Designing a minibinder against a gammaproteobacterial acyltransferase

The starting design is a 94-residue minibinder that rests a helix, a loop and a strand against an acyltransferase from Gammaproteobacteria, or possibly one domain of it.

Target: MKYIFRAKLGKCTIHRNVKLFSPWKLQVGDGSNIQMDSFIDCRGGVIIGNNVDITLGIKIISEYHDIQSSTYVTISSPVKIEDYCVIGSFAIILPGVTLREGTVIGSGSVVTKSTDEYSLYCGSPAIFKKSRSRKLIYHPYYKRPFH

Starting design: GSLEEALEELSKYFNIEVEKEEENVKVKVEPKPSVTGDEWNIIFVRQLGRPPKSLGEDPHPIVEVDDNVITVPRAYFEEGMVRAMDEILEWLSQ

The predicted pose of the binder on its target:
């Protein structure tokens, strides 16, 4: 039997000093990379697709408190990061955001809304800047060891 | 499955070092040469970071990952290792 063992659960690289809430609610696809100093709150669910490059010190948040609620209720709102996304260093992804396939988030951005495919978003709040090429074949997970 | 069984079975494929602290356990995992994929990394993180049935989903402690060293609450360790063994063996059978 000569099969590739990683076909159903993605091969990924998780670097140093990565902090996770509820990692059993995390899904990560094949070829993806989670760089050092990143924080991922998976309590509301986090799905990371294939060939996603999550760079240095990013934060992904999937829960928040409703400040209009008289009881300050907690709201879980899943984050989905589709294939070939690149999340620049120190970016923050807020609850309920879907980064569509091929999205690039500029470093230091705060992403408050779901994005369009194959597009660059930057800023706080992050806004559309330009389109991206759809001819993507890279696999980040061994791209840059920090050991 | 028991913790002892999980460690015995997993040791066929991985070098596993366990450092127990007062509130946490550090689990260092290194694949032996016969393991050619990297899916084991996320498998161990997900399963070791899952609370045992007796605790439900509260309180949501932080799980730390430092390359191949996974730090989890001490209460998570035994059931988490059994779950990790089950998923690893399933993964290897594919």
């Amino acid at each position: 039997m000569k099969y590739i063992f990683r076909a159903k659960l993605g091969k990924c690289t998780i670097h140093r000093n990565v902090k996770l809430f509820s990692p059993w609610k995390l899904q990560v696809g094949d070829g993806s990379n989670i760089q050092m100093d990143s924080f991922i709150d998976c309590r509301g669910g986090v799905i990371i697709g294939n060939n996603v490059d999550i760079t240095l010190g990013i934060k992904i948040i999937s829960e928040y408190h409703d400040i209009q609620s008289s009881t300050y209720v907690t709201i879980s709102s899943p984050v989905k990061i589709e294939d070939y996304c690149v999340i620049g260093s120190f970016a923050i992804i807020l609850p309920g955001v879907t980064l569509r396939e091929g999205t690039v988030i500029g470093s230091g951005s705060v992403v408050t809304k779901s994005t369009d495919e194959y597009s660059l978003y930057c800023g706080s709040p992050a806004i559309f800047k330009k389109s991206r090429s759809r001819k993507l074949i890279y696999h980040p997970y061994y791209k840059r060891p920090f050991h | 499955g028991s913790l002892e069984e999980a460690l015995e079975e997993l040791s066929k494929y991985f070098n596993i070092e366990v450092e127990k602290e007062e509130e946490n356990v550090k689990v260092k995992v290194e694949p032996k040469p016969s393991v050619t994929g990297d899916e084991w990394n996320i498998i161990f993180v997900r399963q070791l970071g899952r609370p045992p049935k007796s605790l439900g989903e509260d309180p949501h402690p932080i799980v730390e990952v430092d390359d191949n060293v996974i730090t989890v609450p001490r209460a998570y360790f035994e059931e988490g290792m059994v779950r990790a063994m089950d998923e690893i063996l399933e993964w290897l059978s594919q």

All structures and binding changes here are computed predictions, not laboratory measurements. Target residues are always marked as such; all others belong to the binder.

The binder's third strand pairs with the target backbone through Val63 and Val65. On its second helix, Ile42 lies against target Cys12 and Val28, while Arg46 joins the loop residues Arg50 and Pro51 around target Trp24. Each variant is made from the parent sequence, meaning the best design so far.

1. Problem: How does predicted binding shift, if at all, with Trp91→Met? Solution: It shifts downward, and the parent sequence stays. Trp91, on the third helix, has no stable contact with the target, and methionine only grazes target Lys8. Elsewhere, Arg46 loses its hydrogen bond to the backbone of target Trp24, suggesting an indirect effect.

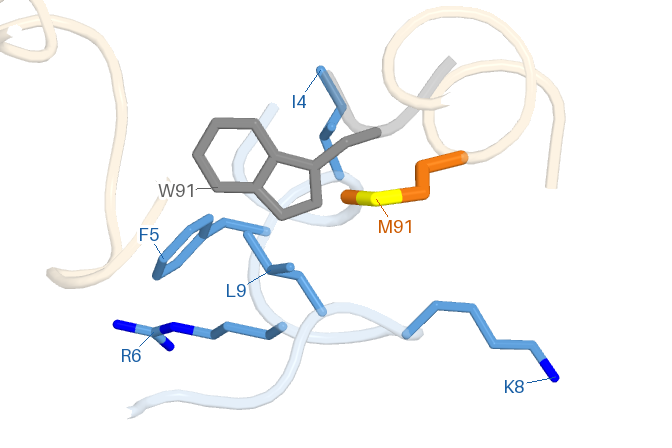
Trp91→Met with target Arg6, Lys8 and Leu9, showing the old side chain in gray, the new in orange and target residues in blue. Here and below, any dashes link polar atoms that lie close in one sampled model; the text counts only contacts that most of the models share.

2. Problem: Does Val63→Pro/Asp67→Asn improve the fit to the target? Solution: No, predicted binding worsens greatly. In the parent sequence, Val63 pairs with the backbone of target Leu20, and the loop residue Asp67 forms a salt bridge with target Arg16. The variant cannot be placed reliably. Proline lacks the amide hydrogen used in strand pairing and asparagine lacks the charge, so either change could be responsible.

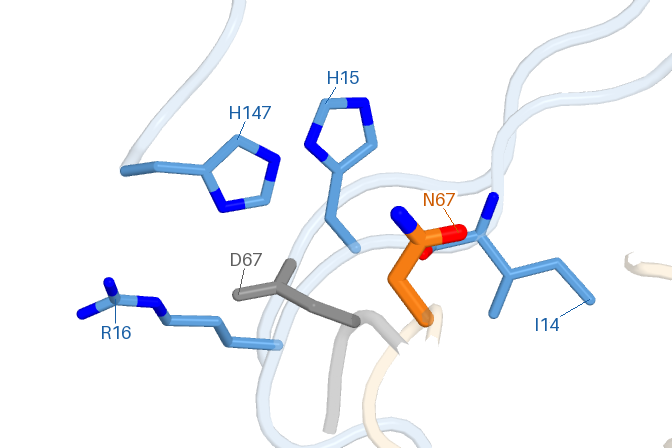
Asp67→Asn, overlaid on the parent pose, with target His15 and Arg16.

3. Problem: Estimate whether Arg50→Glu improves, impairs or maintains binding. Solution: It is predicted to impair binding severely. Arg50 lies against target Trp24, and with glutamate no dependable pose emerges. Arginine's flat, positive group can stack on an aromatic ring, an interaction that a shorter, negative side chain probably cannot replace.

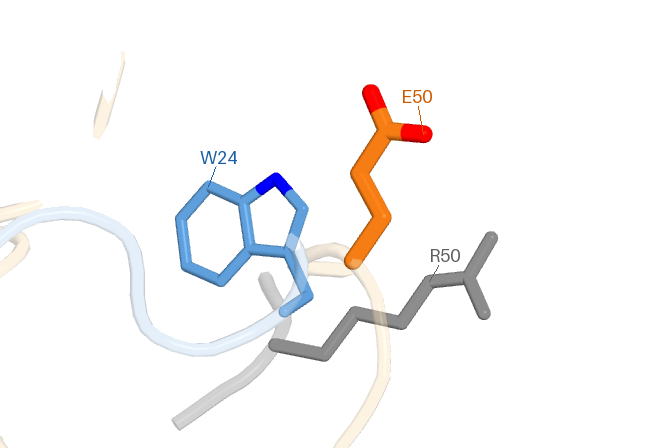
Arg50→Glu with target Trp24.

4. Problem: Describe the predicted binding consequence of Pro51→Lys. Solution: Decline. Proline rests on target Trp24, whereas lysine finds no lasting partner, and the salt bridge from Glu57 to target Lys25 disappears. The rigid proline ring may both supply a nonpolar surface and hold this loop in shape.

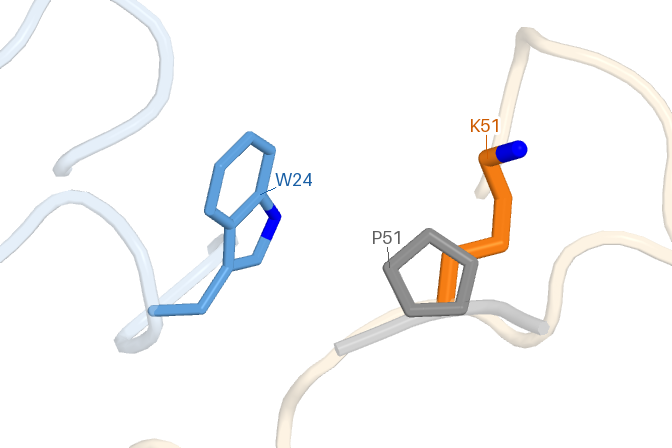
Pro51→Lys with target Trp24.

5. Problem: Is the His60→Asp variant expected to bind less or more avidly than the parent sequence? Solution: Less avidly. This loop position keeps its hydrogen bond to target Ser22 but trades contact with target Arg43 for target Phe21. Asp66 gains a salt bridge to target Arg16, while Asp38 leaves target Lys11 and Glu57 loses its bridge to target Lys25. The losses may outweigh the gains.

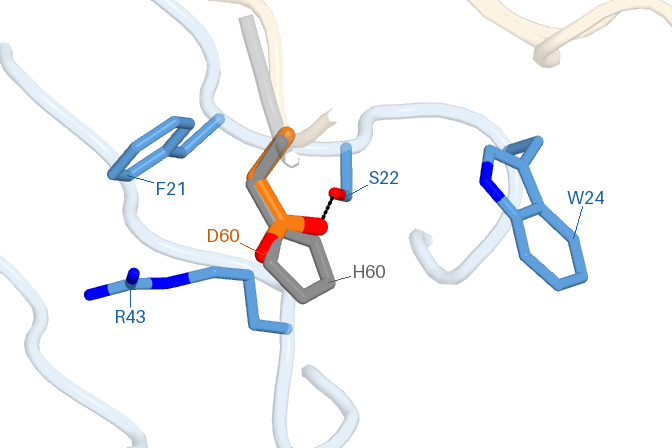
His60→Asp with target Phe21, Ser22 and Arg43.

6. Problem: Say plainly whether Trp91→Tyr helps or harms. Solution: It harms modelled binding. Neither aromatic residue holds a steady contact with the target, so the contacts do not explain this result.

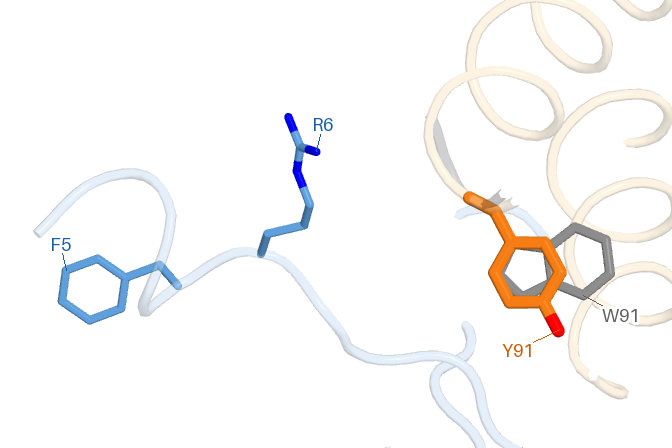
Trp91→Tyr with target Phe5 and Arg6.

7. Problem: Which way, if any, does computed binding move with Arg50→Pro/Leu92→Phe? Solution: Sharply downward, with no trustworthy pose. The arginine that meets target Trp24 is removed, while Leu92, on the third helix, has no regular target contact to lose. Variant 3 makes position 50 the likelier cause, though phenylalanine may contribute.

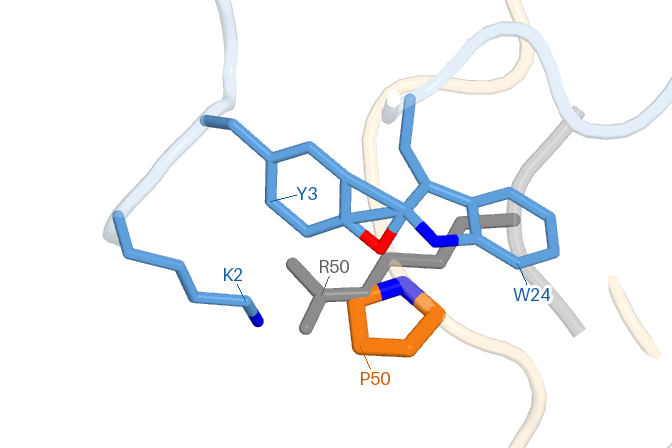
Arg50→Pro with target Lys2, Tyr3 and Trp24.

8. Problem: Does Glu39→Arg/Pro61→Lys improve complementarity at the interface? Solution: Yes, predicted binding improves, and both changes enter the parent sequence. Glu39, on the second helix, touches target Lys11 but sits near the like charge of target Asp30. Arginine instead forms a salt bridge with that aspartate and a hydrogen bond to the backbone of target Val28. Loop position 61 only brushes target Leu20 and Phe21, before and after. The binder shifts, bringing Asn41 and Val45 onto target Ile14 and Ile42 onto target Leu26, while salt bridges to target Lys25 and Arg16 are lost. Turning repulsion into attraction plausibly explains the gain, but neither change is tested alone.

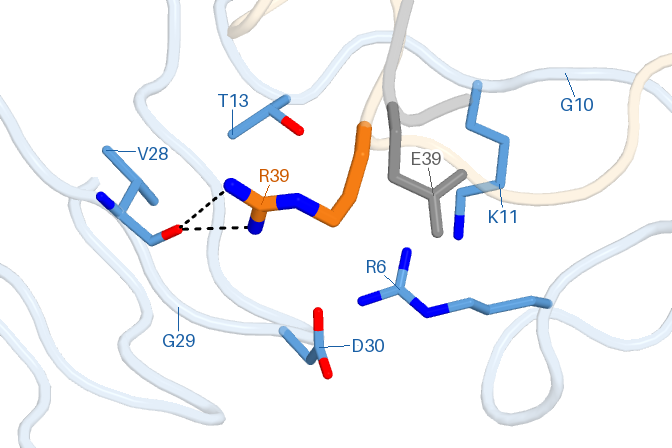
Glu39→Arg with target Lys11, Val28 and Asp30.

9. Problem: Would you expect Asn41→Gln to improve, impair or maintain binding? Solution: It improves predicted binding and is carried forward. From the second helix, both amides lie against target Cys12 and Ile14 and hydrogen-bond to the backbone of target Thr13 and Ile14. What is new is a backbone hydrogen bond between Asp67 and target His15. The extra methylene may let the binder settle while preserving the amide's bonds.

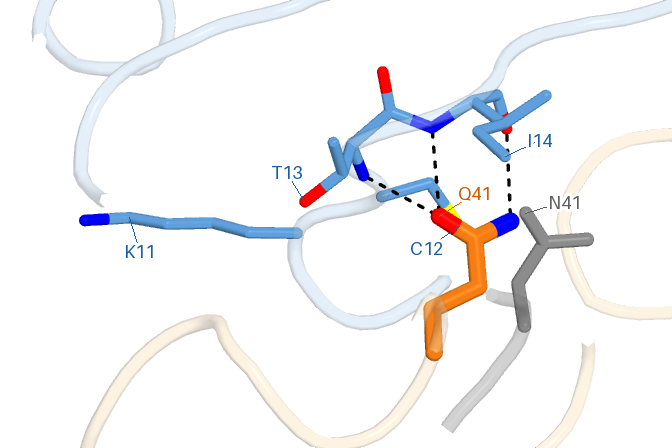
Asn41→Gln with target Cys12, Thr13 and Ile14.

10. Problem: Sum up the effect of Asp58→Leu/Ile62→Val. Solution: A steep predicted decline. In the parent's loop, Asp58 forms a salt bridge with target Lys25, and Ile62 rests against target Lys19 and Phe21. The variant has no reliable placement. Losing the charge, shortening the nonpolar side chain, or both could account for this.

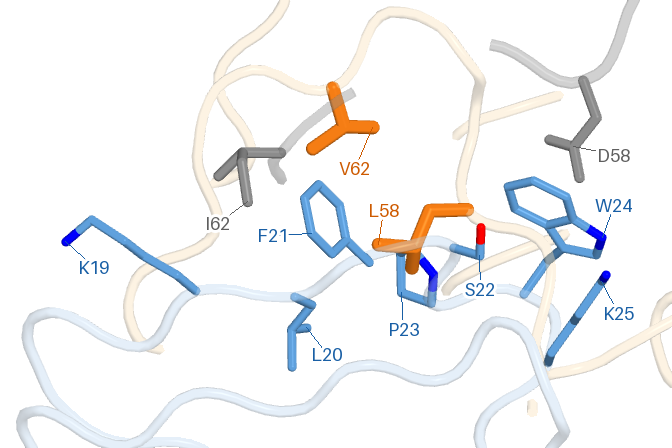
Asp58→Leu/Ile62→Val, overlaid on the parent pose, with target Lys19, Phe21 and Lys25.

11. Problem: Does the Val63→Asn variant bind less or more avidly in the prediction? Solution: Far less avidly, and its position on the target is uncertain. Valine pairs with the backbone of target Leu20 and sits against target Pro23. Asparagine keeps the backbone hydrogen that proline lacks in variant 2, so valine's nonpolar shape and preference for strands probably matter in themselves.

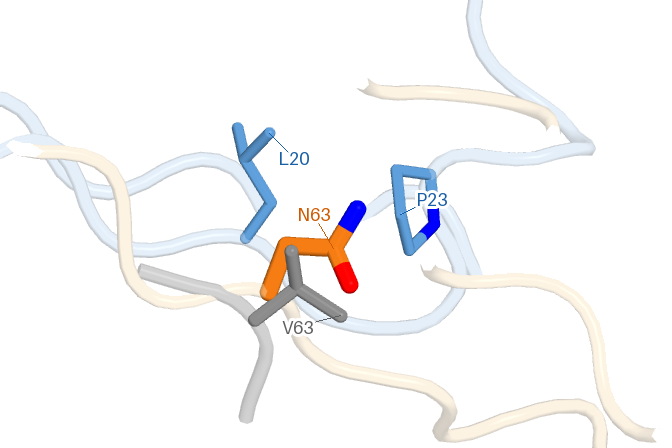
Val63→Asn, overlaid on the parent pose, with target Leu20 and Pro23.

12. Problem: Does His60→Asn help or harm? Solution: It helps computed binding and joins the parent sequence. Histidine leans on target Arg43, whereas asparagine only skims target Phe21 and Arg43. Meanwhile Ile42 exchanges target Leu26 for target Thr13 and Ile14, and Asp38 no longer sits near the like charge of target Asp30. A smaller, neutral residue in the loop may allow the helix to seat better.

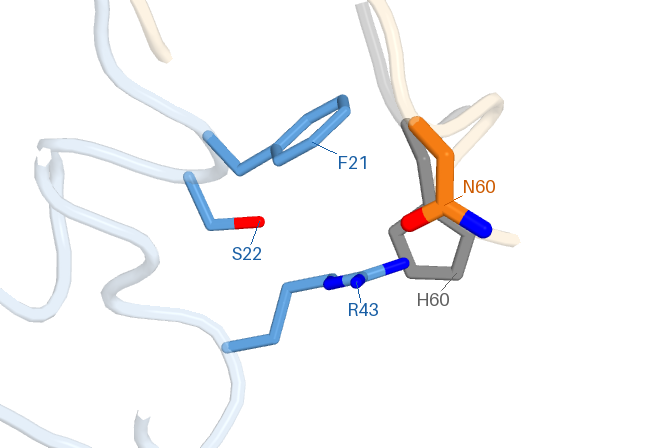
His60→Asn with target Phe21, Ser22 and Arg43.

13. Problem: How does modelled binding shift, if at all, with Gly49→Lys/Asn60→Asp? Solution: Far downward. Position 49, ending the second helix, grazes target Pro23 and Trp24 as glycine and only the latter as lysine. Asp60 settles against target Phe21 and Arg43, and the pose moves. Asp38 gains hydrogen bonds but approaches target Asp30 again, while Ile42 leaves target Thr13 and Val45 leaves target Ile14. Aspartate also fares poorly here in variant 5, but the lysine may share the blame.

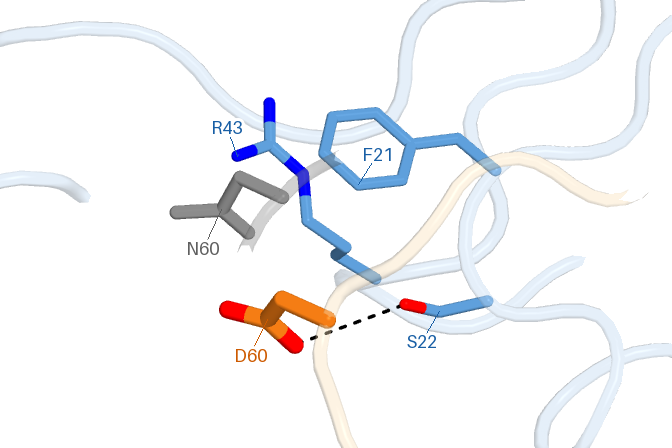
Asn60→Asp with target Phe21, Ser22 and Arg43.

14. Problem: Does Val65→Asp make the interface more complementary? Solution: No, predicted binding is much worse, with no credible pose. Valine nestles against target Ile14 and Leu20 while its backbone pairs with target Asn17 and Val18. Burying a charge among those nonpolar side chains is probably costly, and aspartate is also a poor strand former.

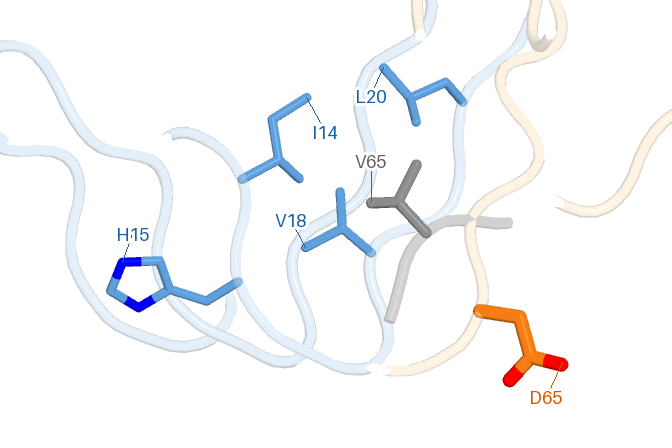
Val65→Asp, overlaid on the parent pose, with target Ile14, Val18 and Leu20.

15. Problem: Estimate whether Gln41→Met improves, impairs or maintains binding. Solution: It is expected to impair binding and is not kept. Methionine only brushes target Ile14 and cannot replace glutamine's hydrogen bonds to the backbone of target Thr13 and Ile14. Trp40 also loses contact with target Cys12, and Asp67 its bond to target His15. Since asparagine and glutamine both engage this backbone, the amide appears to be the useful feature.

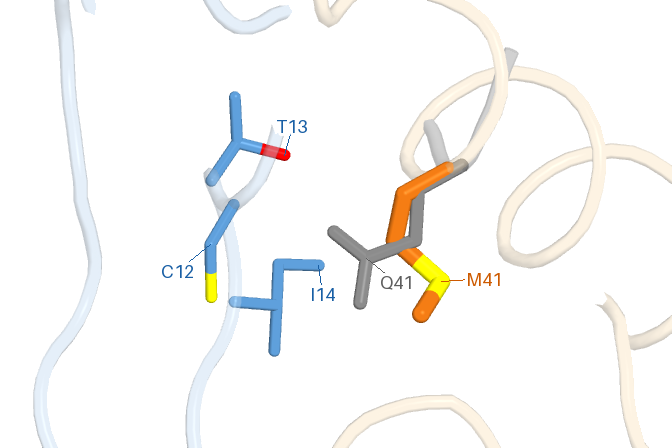
Gln41→Met with target Cys12, Thr13 and Ile14.

The best design is variant 12, which carries Glu39→Arg/Asn41→Gln/His60→Asn/Pro61→Lys. Its interface is modelled with confidence, and its predicted binding is far better than that of the starting design.

Final design: GSLEEALEELSKYFNIEVEKEEENVKVKVEPKPSVTGDRWQIIFVRQLGRPPKSLGEDPNKIVEVDDNVITVPRAYFEEGMVRAMDEILEWLSQ

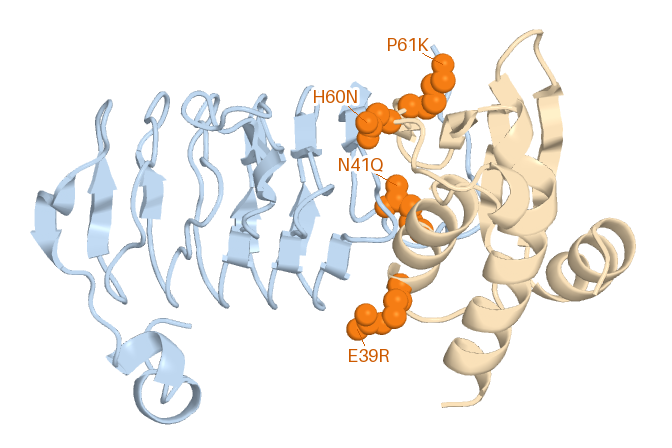
The final complex, with the target in pale blue, the binder in pale orange and side chains that differ from the start as orange spheres.

What, then, does this target want from a binder? The predictions favor a strand paired with the target backbone from Asn17 to Leu20, with nonpolar, strand-forming valines at binder positions 63 and 65. They favor Arg50 and Pro51 alongside Arg46 around target Trp24. On the helix, they favor glutamine at 41 to reach the target backbone, nonpolar Ile42 and Val45 against target Ile14, and probably a positive residue at 39 opposite target Asp30, though that change is only seen together with Lys61. At 60, small, neutral asparagine fares best of those tried. They disfavor acidic residues at 50, 60 and 65, asparagine at 63, lysine at 51 and loss of the amide at 41. They also favor keeping Trp91, although it makes no steady contact with the target.